# Fitting a minibinder to a PBP domain-containing protein

The surface this binder covers is mostly loops, with a short stretch of helix, and mixes greasy side chains with charged groups and exposed backbone. It belongs to a PBP domain-containing protein from an Acidobacteriota bacterium. The binder is a helical miniprotein of 93 residues.

Target sequence: MKRRFAVLAATAALGLGAASRAAADDVAVIVNRSNPVMAMTIVQLRSILLGGGAKWTGGGTITVVMTPAGQPERSGILRIVCGMSETDFNSGSGEHPKVFGTGPQVRQSVATTPGAVGFIKASEVDDSVKVVAVDGSSPGQPAYKLKTK

Starting binder: SKLKHEFDEYRNVAKFLSEVLKERGYIDQYFPSHIEPLDKLFENEMKEYEKLSPEEQKKFLKKSLRQLRENIENLKKIAKEYGLYDEVIKILQ

Folding the sequences together gives this model.
Amino acid sequence: MKRRFAVLAATAALGLGAASRAAADDVAVIVNRSNPVMAMTIVQLRSILLGGGAKWTGGGTITVVMTPAGQPERSGILRIVCGMSETDFNSGSGEHPKVFGTGPQVRQSVATTPGAVGFIKASEVDDSVKVVAVDGSSPGQPAYKLKTK
Amino acid sequence: SKLKHEFDEYRNVAKFLSEVLKERGYIDQYFPSHIEPLDKLFENEMKEYEKLSPEEQKKFLKKSLRQLRENIENLKKIAKEYGLYDEVIKILQ
């Protein structure tokens, strides 16, 4: 049974479920299922990546989770959201992200960490996490900005 | 529509919690100051919805309503932590 192909033309259900419609180079912003956030701006996302000690509404710590330096989804986020190379980002005085070797490991960390924000290829999203729209668009929509390239 | 109603409930509760928690001195950098991105998200999702087949539309609605209801329940939990549960319930009525 190959349910991943046939019937799941992914519906981008208000920032969720866009993974199977997503372009191959889309990078998804993912959060824990207990997090009610549905949308962010790129400015807010930049503040999360650069601000160190940022908190969710109600005071919960934001934990940034990424793949290692050199991975395309990480490089894409740093370039598009922050305007930075890996070297520039690592030279900053902010808190460093938690690093896991693969997208699925990042996803698993987000799924078990209520305050986590992660970045994985949209193709690696599943129902264990929730996708957050960025500037009003979700992965798979024409205006979606976050790419590996 | 049912989807619009649930979206408006989420939006109204999120906005209320942001405003009250800001007044109490909590910094809200990312949660409900996102109202413009939420409205844009809804507009864009409806444009894509209109392009879907009837079967895809049914799946979209089912998933969207489930997600909105889950998010509203999580907002209620936050409200309870801060003594705002009764106010949030009034918004949802």
């Amino acid at each position: 049974m190959k349910r991943r192909f046939a019937v799941l033309a992914a519906t981008a259900a208000l920032g969720l479920g866009a993974a199977s419609r997503a372009a191959a180079d889309d990078v998804a912003v993912i959060v824990n299922r207990s997090n009610p956030v549905m949308a962010m701006t790129i400015v807010q996302l930049r503040s999360i990546l650069l601000g160190g000690g940022a908190k969710w509404t109600g005071g919960g710590t934001i934990t940034v989770v990424m793949t290692p330096a050199g991975q395309p989804e990480r490089s894409g986020i740093l370039r598009i959201v922050c305007g930075m190379s890996e070297t520039d980002f690592n030279s900053g005085s902010g808190e460093h992200p938690k690093v896991f070797g693969t997208g699925p490991q990042v996803r698993q960390s987000v799924a078990t960490t209520p305050g986590a924000v992660g970045f994985i290829k949209a193709s690696e999203v599943d129902d264990s996490v929730k996708v957050v729209a960025v500037d009003g668009s979700s992965p798979g929509q024409p205006a979606y900005k976050l790419k590996t390239k | 529509s049912k989807l619009k109603h649930e979206f408006d409930e989420y939006r109204n509760v999120a906005k209320f919690l942001s405003e009250v928690l800001k007044e109490r001195g909590y910094i809200d950098q990312y949660f409900p100051s996102h109202i413009e991105p939420l409205d844009k998200l809804f507009e864009n999702e409806m444009k894509e919805y209109e392009k879907l087949s009837p079967e895809e539309q049914k799946k979209f609605l089912k998933k969207s309503l489930r997600q909105l209801r889950e998010n509203i329940e999580n907002l209620k939990k936050i409200a309870k932590e801060y003594g705002l549960y009764d106010e949030v319930i009034k918004i949802l009525q």

All structures and binding changes here are computed, and none has been checked by measurement. Each trial mutates the baseline, the best design so far, and is compared with it. Mutated residues always belong to the binder.

## Trial 1

Tyr30 packs against target Gln44, Ile48, Trp56 and their neighbors, and Gln67 against target Leu16. Phe7 and Glu23 make no lasting contact. Are Phe7 to Gln, Glu23 to Lys, Tyr30 to Phe and Gln67 to Asn together predicted to improve on the starting design?

Result: Yes, an improvement, and all four enter the baseline. Phe30 only grazes target Thr57, and the other three have no steady partner. The binder shifts, bringing its Phe42 onto target Met38 and its Glu70 into a salt bridge with target Lys130. This repositioning may explain the gain, but no single mutation can be credited.

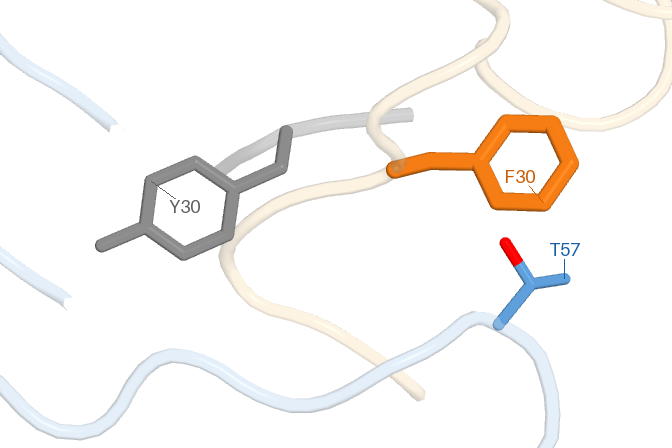
Tyr30 to Phe near target Thr57, with the old side chain in gray (overlaid on the new pose), the new one in orange and the target in blue. These views use one predicted model apiece and draw its polar contacts as dashes; some don't hold up in repeat predictions, and the text doesn't count them.

## Trial 2

Leu41 packs on target Met38 and Ala133, and Leu75 on target Pro36. Glu70 pairs with target Arg33 and Lys130, while Leu52 has no steady partner. Do Leu41 to Met, Leu52 to Tyr, Glu70 to Lys and Leu75 to Phe give a better, worse or equivalent predicted binder?

Result: A worse binder. Met41 and Phe75 keep the old packing, and Tyr52 finds no partner. Lys70 loses both salt bridges, and a positive charge beside two positive target residues is a plausible cause.

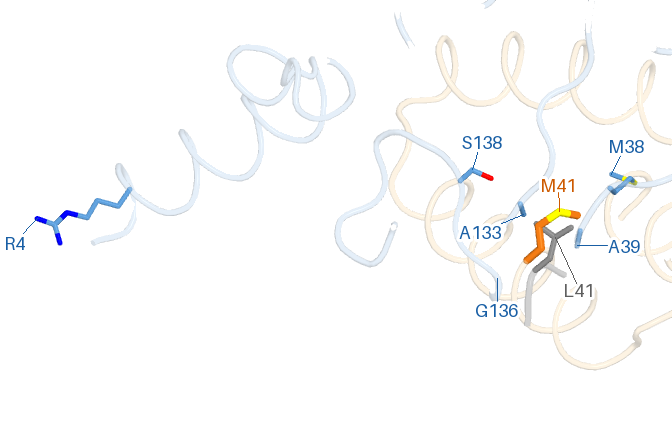
Leu41 to Met beside target Met38, Ala133 and Gly136.

## Trial 3

Leu68 packs on target Met38, and Arg66 lies near the like-charged target Arg33. Pro32 and Glu81 brush target Val37 and Gly58, respectively. How would predicted binding shift with Pro32 to Ser, Arg66 to Asn, Leu68 to Phe and Glu81 to Gln?

Result: It would likely weaken. The like-charge pairing disappears, Gln81 hydrogen-bonds to the backbone of target Gly58, and Phe68 still meets target Met38. But the binder moves, perhaps because of the bulkier ring or a loop loosened by losing proline.

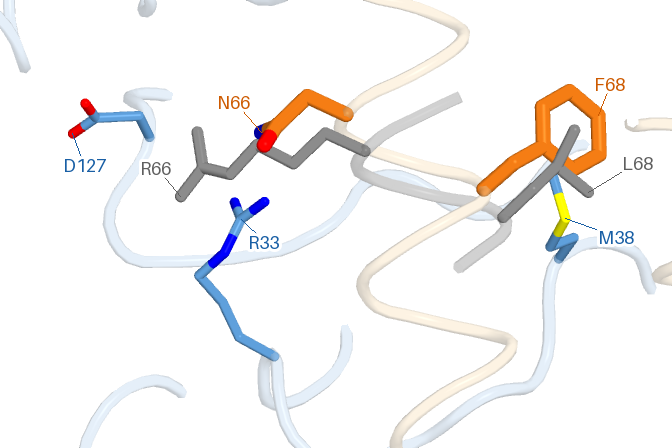
Leu68 to Phe and Arg66 to Asn, with target Arg33, Met38 and Asp127.

## Trial 4

Leu75 rests on target Pro36, Glu56 grazes target Leu14, and Glu45 and Phe60 lack steady contacts. What is the predicted outcome of Glu45 to Tyr, Glu56 to Ala, Phe60 to Ile and Leu75 to Phe?

Result: A large reduction, with no reliable bound structure to explain it. Phe75 has now appeared in two setbacks, so a ring may fit poorly against target Pro36.

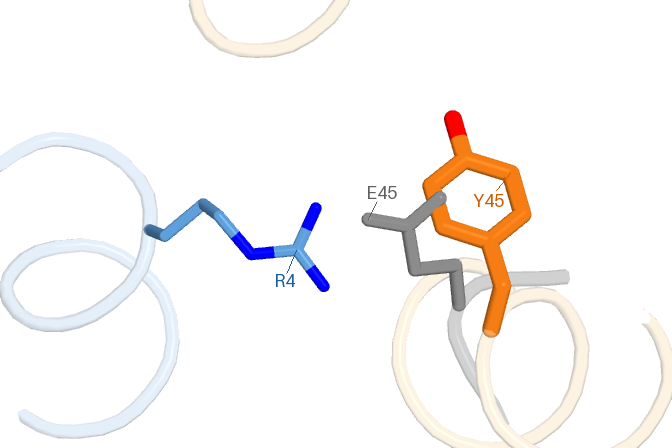
Glu45 to Tyr near target Arg4, overlaid on the baseline pose.

## Trial 5

Tyr10 hydrogen-bonds to the backbone of target Pro36 and Met38, and Lys40 packs on target Gly136. Phe31 brushes target Gln44, and Glu56 target Leu14. Do Tyr10 to Phe, Phe31 to Leu, Lys40 to Arg and Glu56 to Ala make a better predicted binder?

Result: No, a worse one. Arg40 keeps its packing and Leu31 remains marginal. Phe10 still packs on target Met38 but has no hydroxyl for the backbone bonds, which is a likely cost.

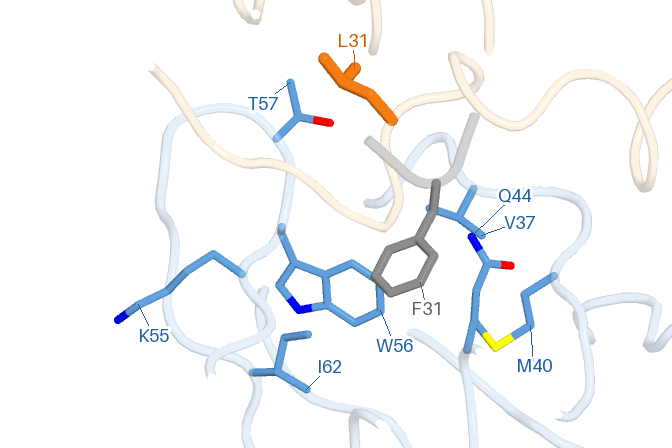
Phe31 to Leu among target Val37, Gln44 and Thr57.

## Trial 6

Phe42 packs on target Met38, and Arg66 sits near target Arg33. Suppose we introduce Phe42 to His and Arg66 to Phe: what happens to predicted binding?

Result: It decreases sharply. His42 leaves the target, Phe66 hardly reaches target Arg33, and binder Leu41 slips off target Met38. A more polar ring at position 42 may unsettle the greasy cluster around that methionine.

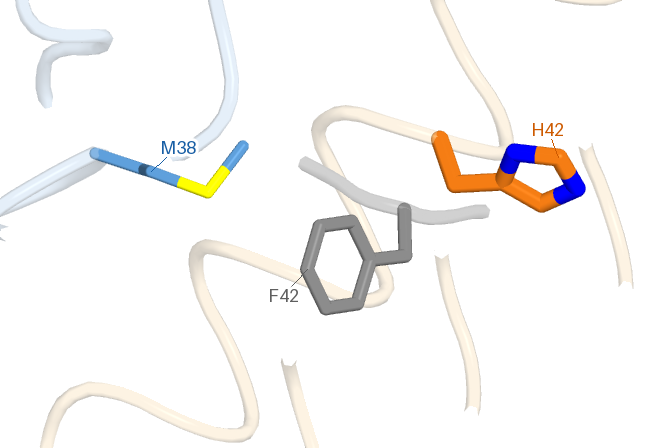
Phe42 to His beside target Met38.

## Trial 7

Leu68 touches target Met38, while Glu45, in the second helix, has no steady target partner. Is a variant with Glu45 to Pro and Leu68 to Tyr predicted to improve on the baseline?

Result: No, a large step backward. Tyr68 still packs on target Met38 and Pro45 skims target Gln141, but binder Pro37, Lys40 and Leu41 lose contacts. Proline may distort their helix, or the ring may crowd the interface.

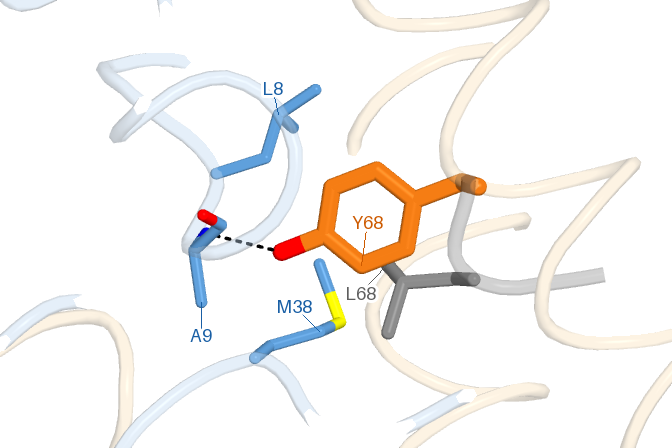
Leu68 to Tyr with target Leu8, Ala9 and Met38.

## Trial 8

Pro37 packs on target Thr41, and Asn44 hydrogen-bonds to the backbone of target Gly136. Evaluate Pro37 to Tyr with Asn44 to Tyr: is predicted binding better, worse or equivalent?

Result: Much worse. Tyr37 reaches target Asp135 and Gly136, and Tyr44 target Gln141 and Pro142. However, the backbone bond goes, and binder Leu41 and Phe42 leave target Met38. The large rings seem to displace the helix.

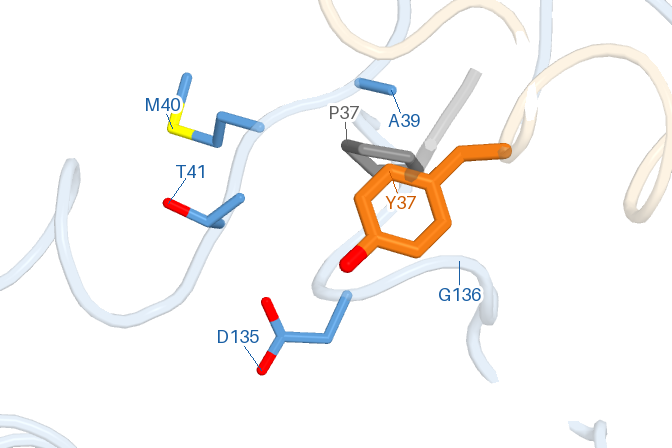
Pro37 to Tyr near target Thr41, Asp135 and Gly136.

## Trial 9

Phe30 grazes target Thr57, Lys40 packs on target Gly136, and Lys63 pairs with target Asp127. Asn74 hydrogen-bonds to the backbone of target Arg33 and Ser34. How would Phe30 to Tyr, Lys40 to Trp, Lys63 to Ser and Asn74 to His shift predicted binding?

Result: It would likely weaken. Tyr30 recovers its broad original packing and Trp40 adds target Asp135. Yet Ser63 loses the salt bridge and His74 the bond to target Ser34, and these polar losses may outweigh the added packing.

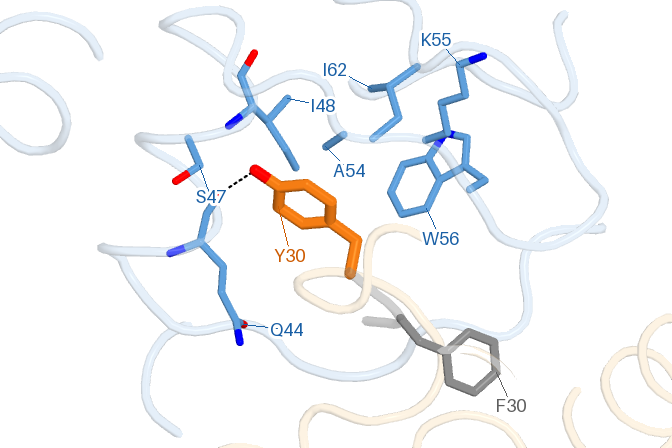
Phe30 to Tyr among target Gln44, Ile48 and Trp56, with the baseline overlaid on the new pose.

## Trial 10

Tyr10 bonds to the backbone of target Pro36 and Met38, while Glu45 has no steady contact. What is the predicted outcome of Tyr10 to Ile with Glu45 to Pro?

Result: A large reduction, and no dependable pose emerges. Isoleucine lacks tyrosine's reach and hydroxyl, and proline again interrupts a helix, so either could be responsible.

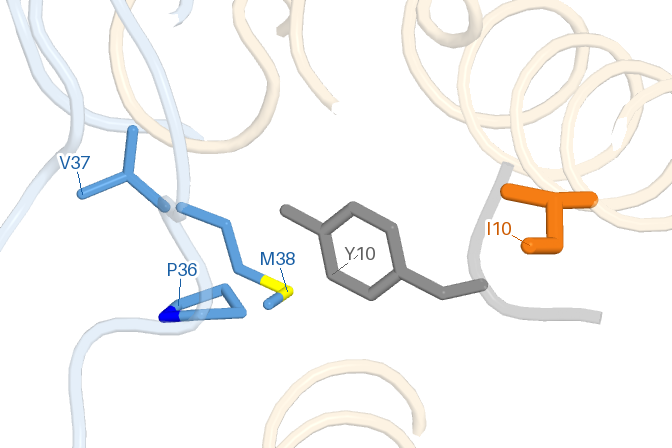
Tyr10 to Ile near target Pro36, Val37 and Met38, overlaid on the baseline pose.

## Trial 11

Asn71 packs on target Pro36 and Met38 and hydrogen-bonds to target Lys130. Phe60 has no lasting target contact. Do Phe60 to Leu and Asn71 to Gly make a better predicted binder?

Result: No, a far worse one, whose placement is uncertain. Glycine offers no side chain for these contacts and tends to loosen helices, though Leu60 may also contribute.

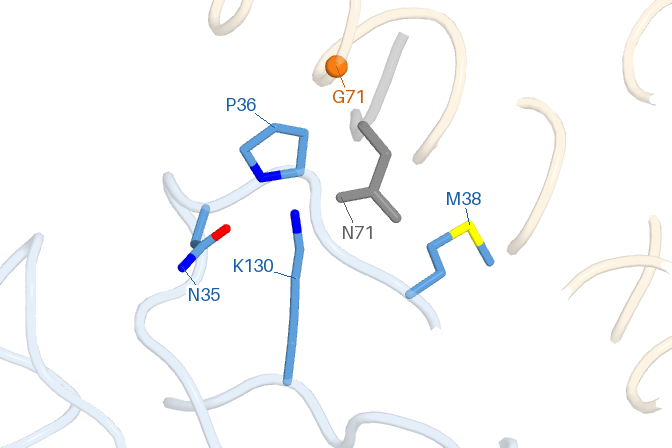
Asn71 to Gly near target Pro36, Met38 and Lys130, overlaid on the baseline pose.

## Trial 12

Phe31 brushes target Gln44, Arg66 neighbors target Arg33, Leu75 packs on target Pro36, and Tyr82 bonds to the backbone of target Gly58. If we introduce Phe31 to Leu, Arg66 to Met, Leu75 to Ile and Tyr82 to Leu, what happens to predicted binding?

Result: It stays about the same, and the baseline is kept. Ile75 preserves the packing. Leu82 loses its hydrogen bond, but binder Gln29 and Phe30 gain bonds to target Gly58 and Thr57, respectively, which may compensate.

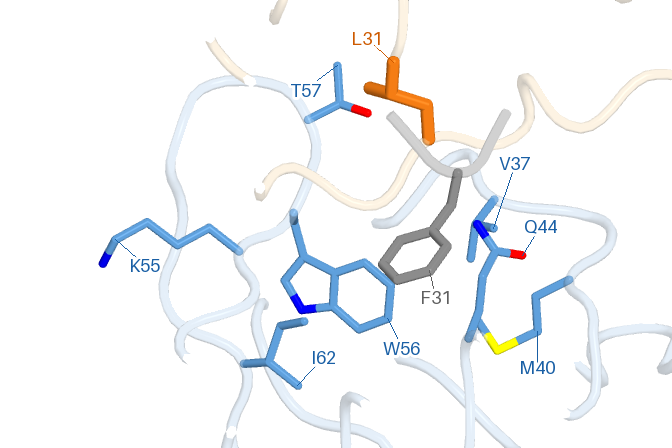
Phe31 to Leu near target Met40, Gln44 and Thr57.

## Trial 13

His34 hydrogen-bonds to target Gln44, Lys63 pairs with target Asp127, Arg66 sits near target Arg33, and Ile78 packs on target Pro36. Are His34 to Glu, Lys63 to Ser, Arg66 to Glu and Ile78 to Ser predicted to beat the baseline?

Result: No, a large step backward, without a trustworthy pose. Glu66 could in principle attract target Arg33, but changing three contacting side chains, including the greasy Ile78, probably costs more.

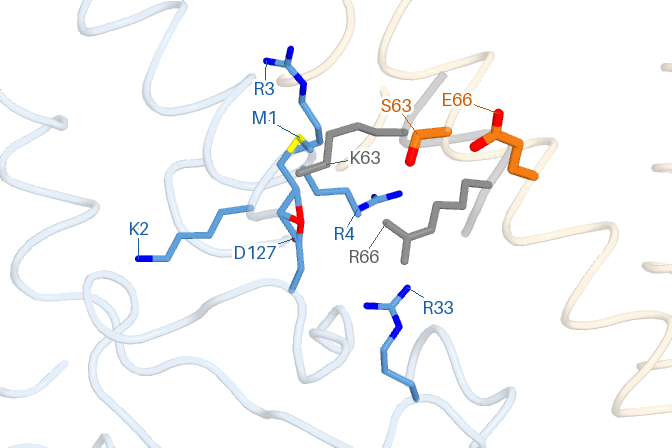
Lys63 to Ser and Arg66 to Glu near target Arg33 and Asp127, overlaid on the baseline pose.

## Trial 14

Leu41 lies against target Met38 and Ala133, and Asn71 against target Pro36, Met38 and Lys130. Do Leu41 to Phe and Asn71 to Ser give a better, worse or equivalent predicted binder?

Result: A much worse binder. Ser71 keeps those partners and adds a bond to the backbone of target Pro36. Phe41 loses target Met38, and binder Tyr10 loses contacts as the pose moves. The ring may be too bulky here.

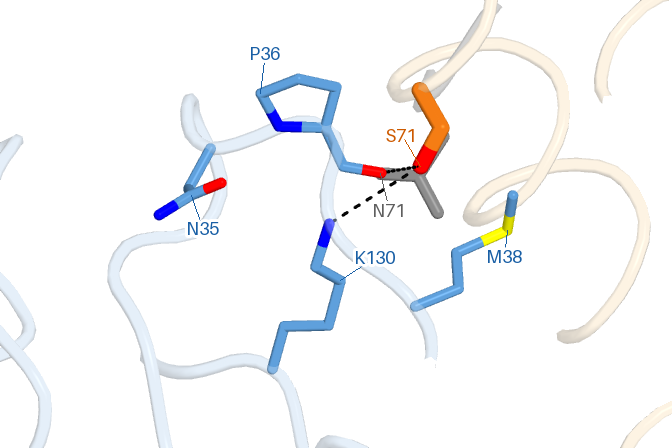
Asn71 to Ser with target Pro36, Met38 and Lys130.

## Trial 15

His34 hydrogen-bonds to target Gln44, and Asn71 bonds to target Lys130 while packing on target Pro36 and Met38. How would His34 to Ile and Asn71 to Glu shift predicted binding?

Result: It would likely weaken greatly. Glu71 forms a salt bridge with target Lys130 but leaves target Pro36, and Ile34 loses the hydrogen bond. The new charge pair apparently cannot offset these losses.

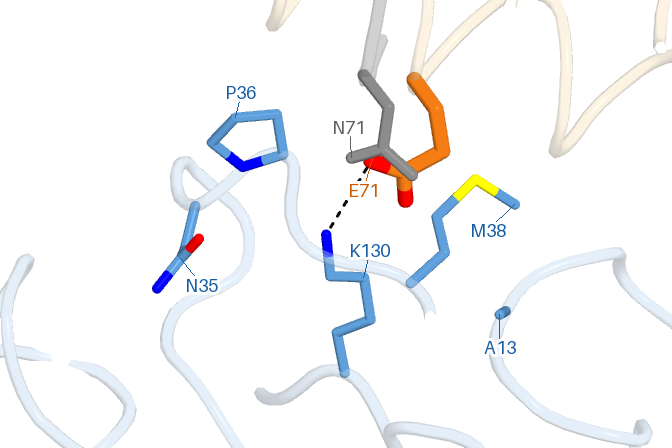
Asn71 to Glu with target Pro36, Met38 and Lys130.

## Trial 16

Phe30 grazes target Thr57, Phe42 packs on target Met38, and Asn71 meets target Pro36, Met38 and Lys130. Glu45 has no steady partner. What is the predicted outcome of Phe30 to Tyr, Phe42 to Trp, Glu45 to Tyr and Asn71 to Leu?

Result: A large reduction, with no credible complex to inspect. Leucine cannot make the side-chain bond to target Lys130, and tryptophan may crowd target Met38, but the cause is unresolved.

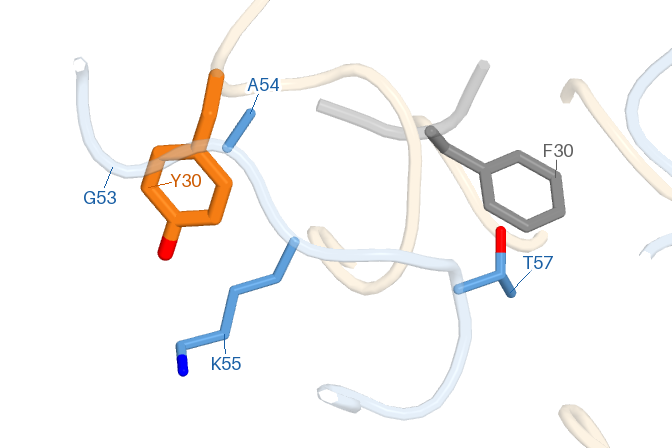
Phe30 to Tyr near target Ala54, Lys55 and Thr57, overlaid on the baseline pose.

## Trial 17

Gln29 lightly touches target Gln44, Ser47 and Lys55, while Asn71 contacts target Pro36, Met38 and Lys130. Do Gln29 to Leu and Asn71 to Ser make a better predicted binder?

Result: Yes, and both join the baseline. Leu29 packs on target Thr57, and Ser71 retains asparagine's contacts. The binder shifts: its Asp28 bonds backbone to backbone with target Lys55, and its Phe30 packs on target Val37 and Met40. This closer loop fit may outweigh losing contacts such as binder Phe42 on target Met38. Serine's tolerance here also points toward Phe41 as the problem in trial 14.

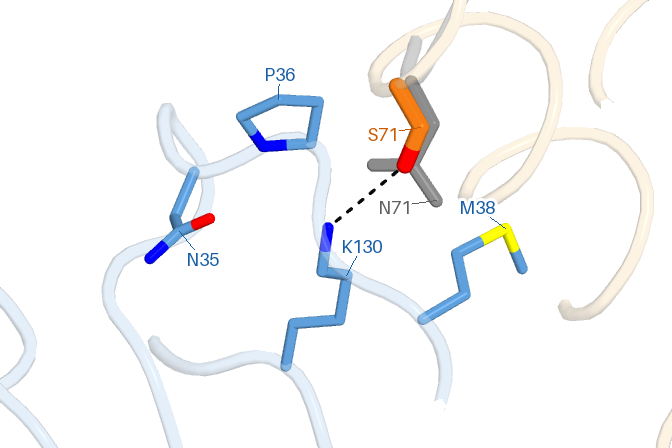
Asn71 to Ser beside target Asn35, Pro36, Met38 and Lys130.

## Trial 18

Leu41 packs on target Met38 and Ala133, and Glu81 skims target Gly58. Suppose we introduce Leu41 to Phe and Glu81 to Lys: what happens to predicted binding?

Result: It decreases sharply, and the binder cannot be placed reliably. A second large setback with Phe41 suggests that this spot has little room for a ring, although the charge reversal may contribute.

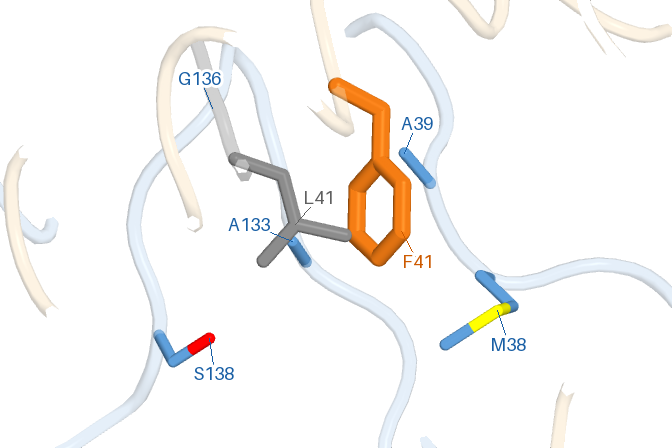
Leu41 to Phe near target Met38 and Ala133, overlaid on the baseline pose.

## What does this target want from a binder?

The best design comes from trial 17 and carries Phe7 to Gln, Glu23 to Lys, Gln29 to Leu, Tyr30 to Phe, Gln67 to Asn and Asn71 to Ser. It is predicted to bind far better than the start, with a confidently modelled interface.

Final binder: SKLKHEQDEYRNVAKFLSEVLKKRGYIDLFFPSHIEPLDKLFENEMKEYEKLSPEEQKKFLKKSLRNLRESIENLKKIAKEYGLYDEVIKILQ

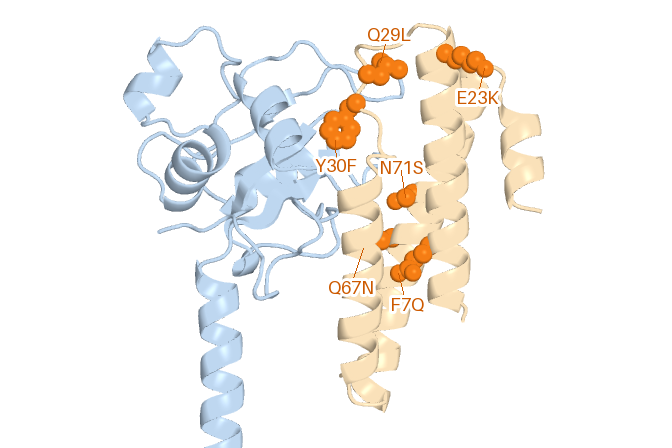
The final complex, with the target pale blue, the binder pale orange and side chains changed from the start as orange spheres.

The predictions favor close, modestly sized packing around target Pro36 and Met38, supplied by binder Leu41, Leu68, Leu75 and Ile78. Isoleucine also appears acceptable at 75. Binder position 71 suits a small polar side chain that can bond to target Lys130, and Tyr10 adds both packing and a hydroxyl for the target backbone.

Alongside this patch, the favored binder loop is greasy at 29 and 30, with Leu29 on target Thr57 and Phe30 against target Val37, Met40, Ile48 and Trp56. Polar contacts complete the interface: binder His34 with target Gln44, binder Asn44 and Asn74 with target backbone, and binder Glu70 with target Arg33.

The predictions disfavor rings at binder positions 41, 68 and 75, proline at 45, lysine at 70, and losing the hydrogen-bonding side chains at 10, 34 and 71. Every mutation was tried in company, so these preferences are inferences from combined changes.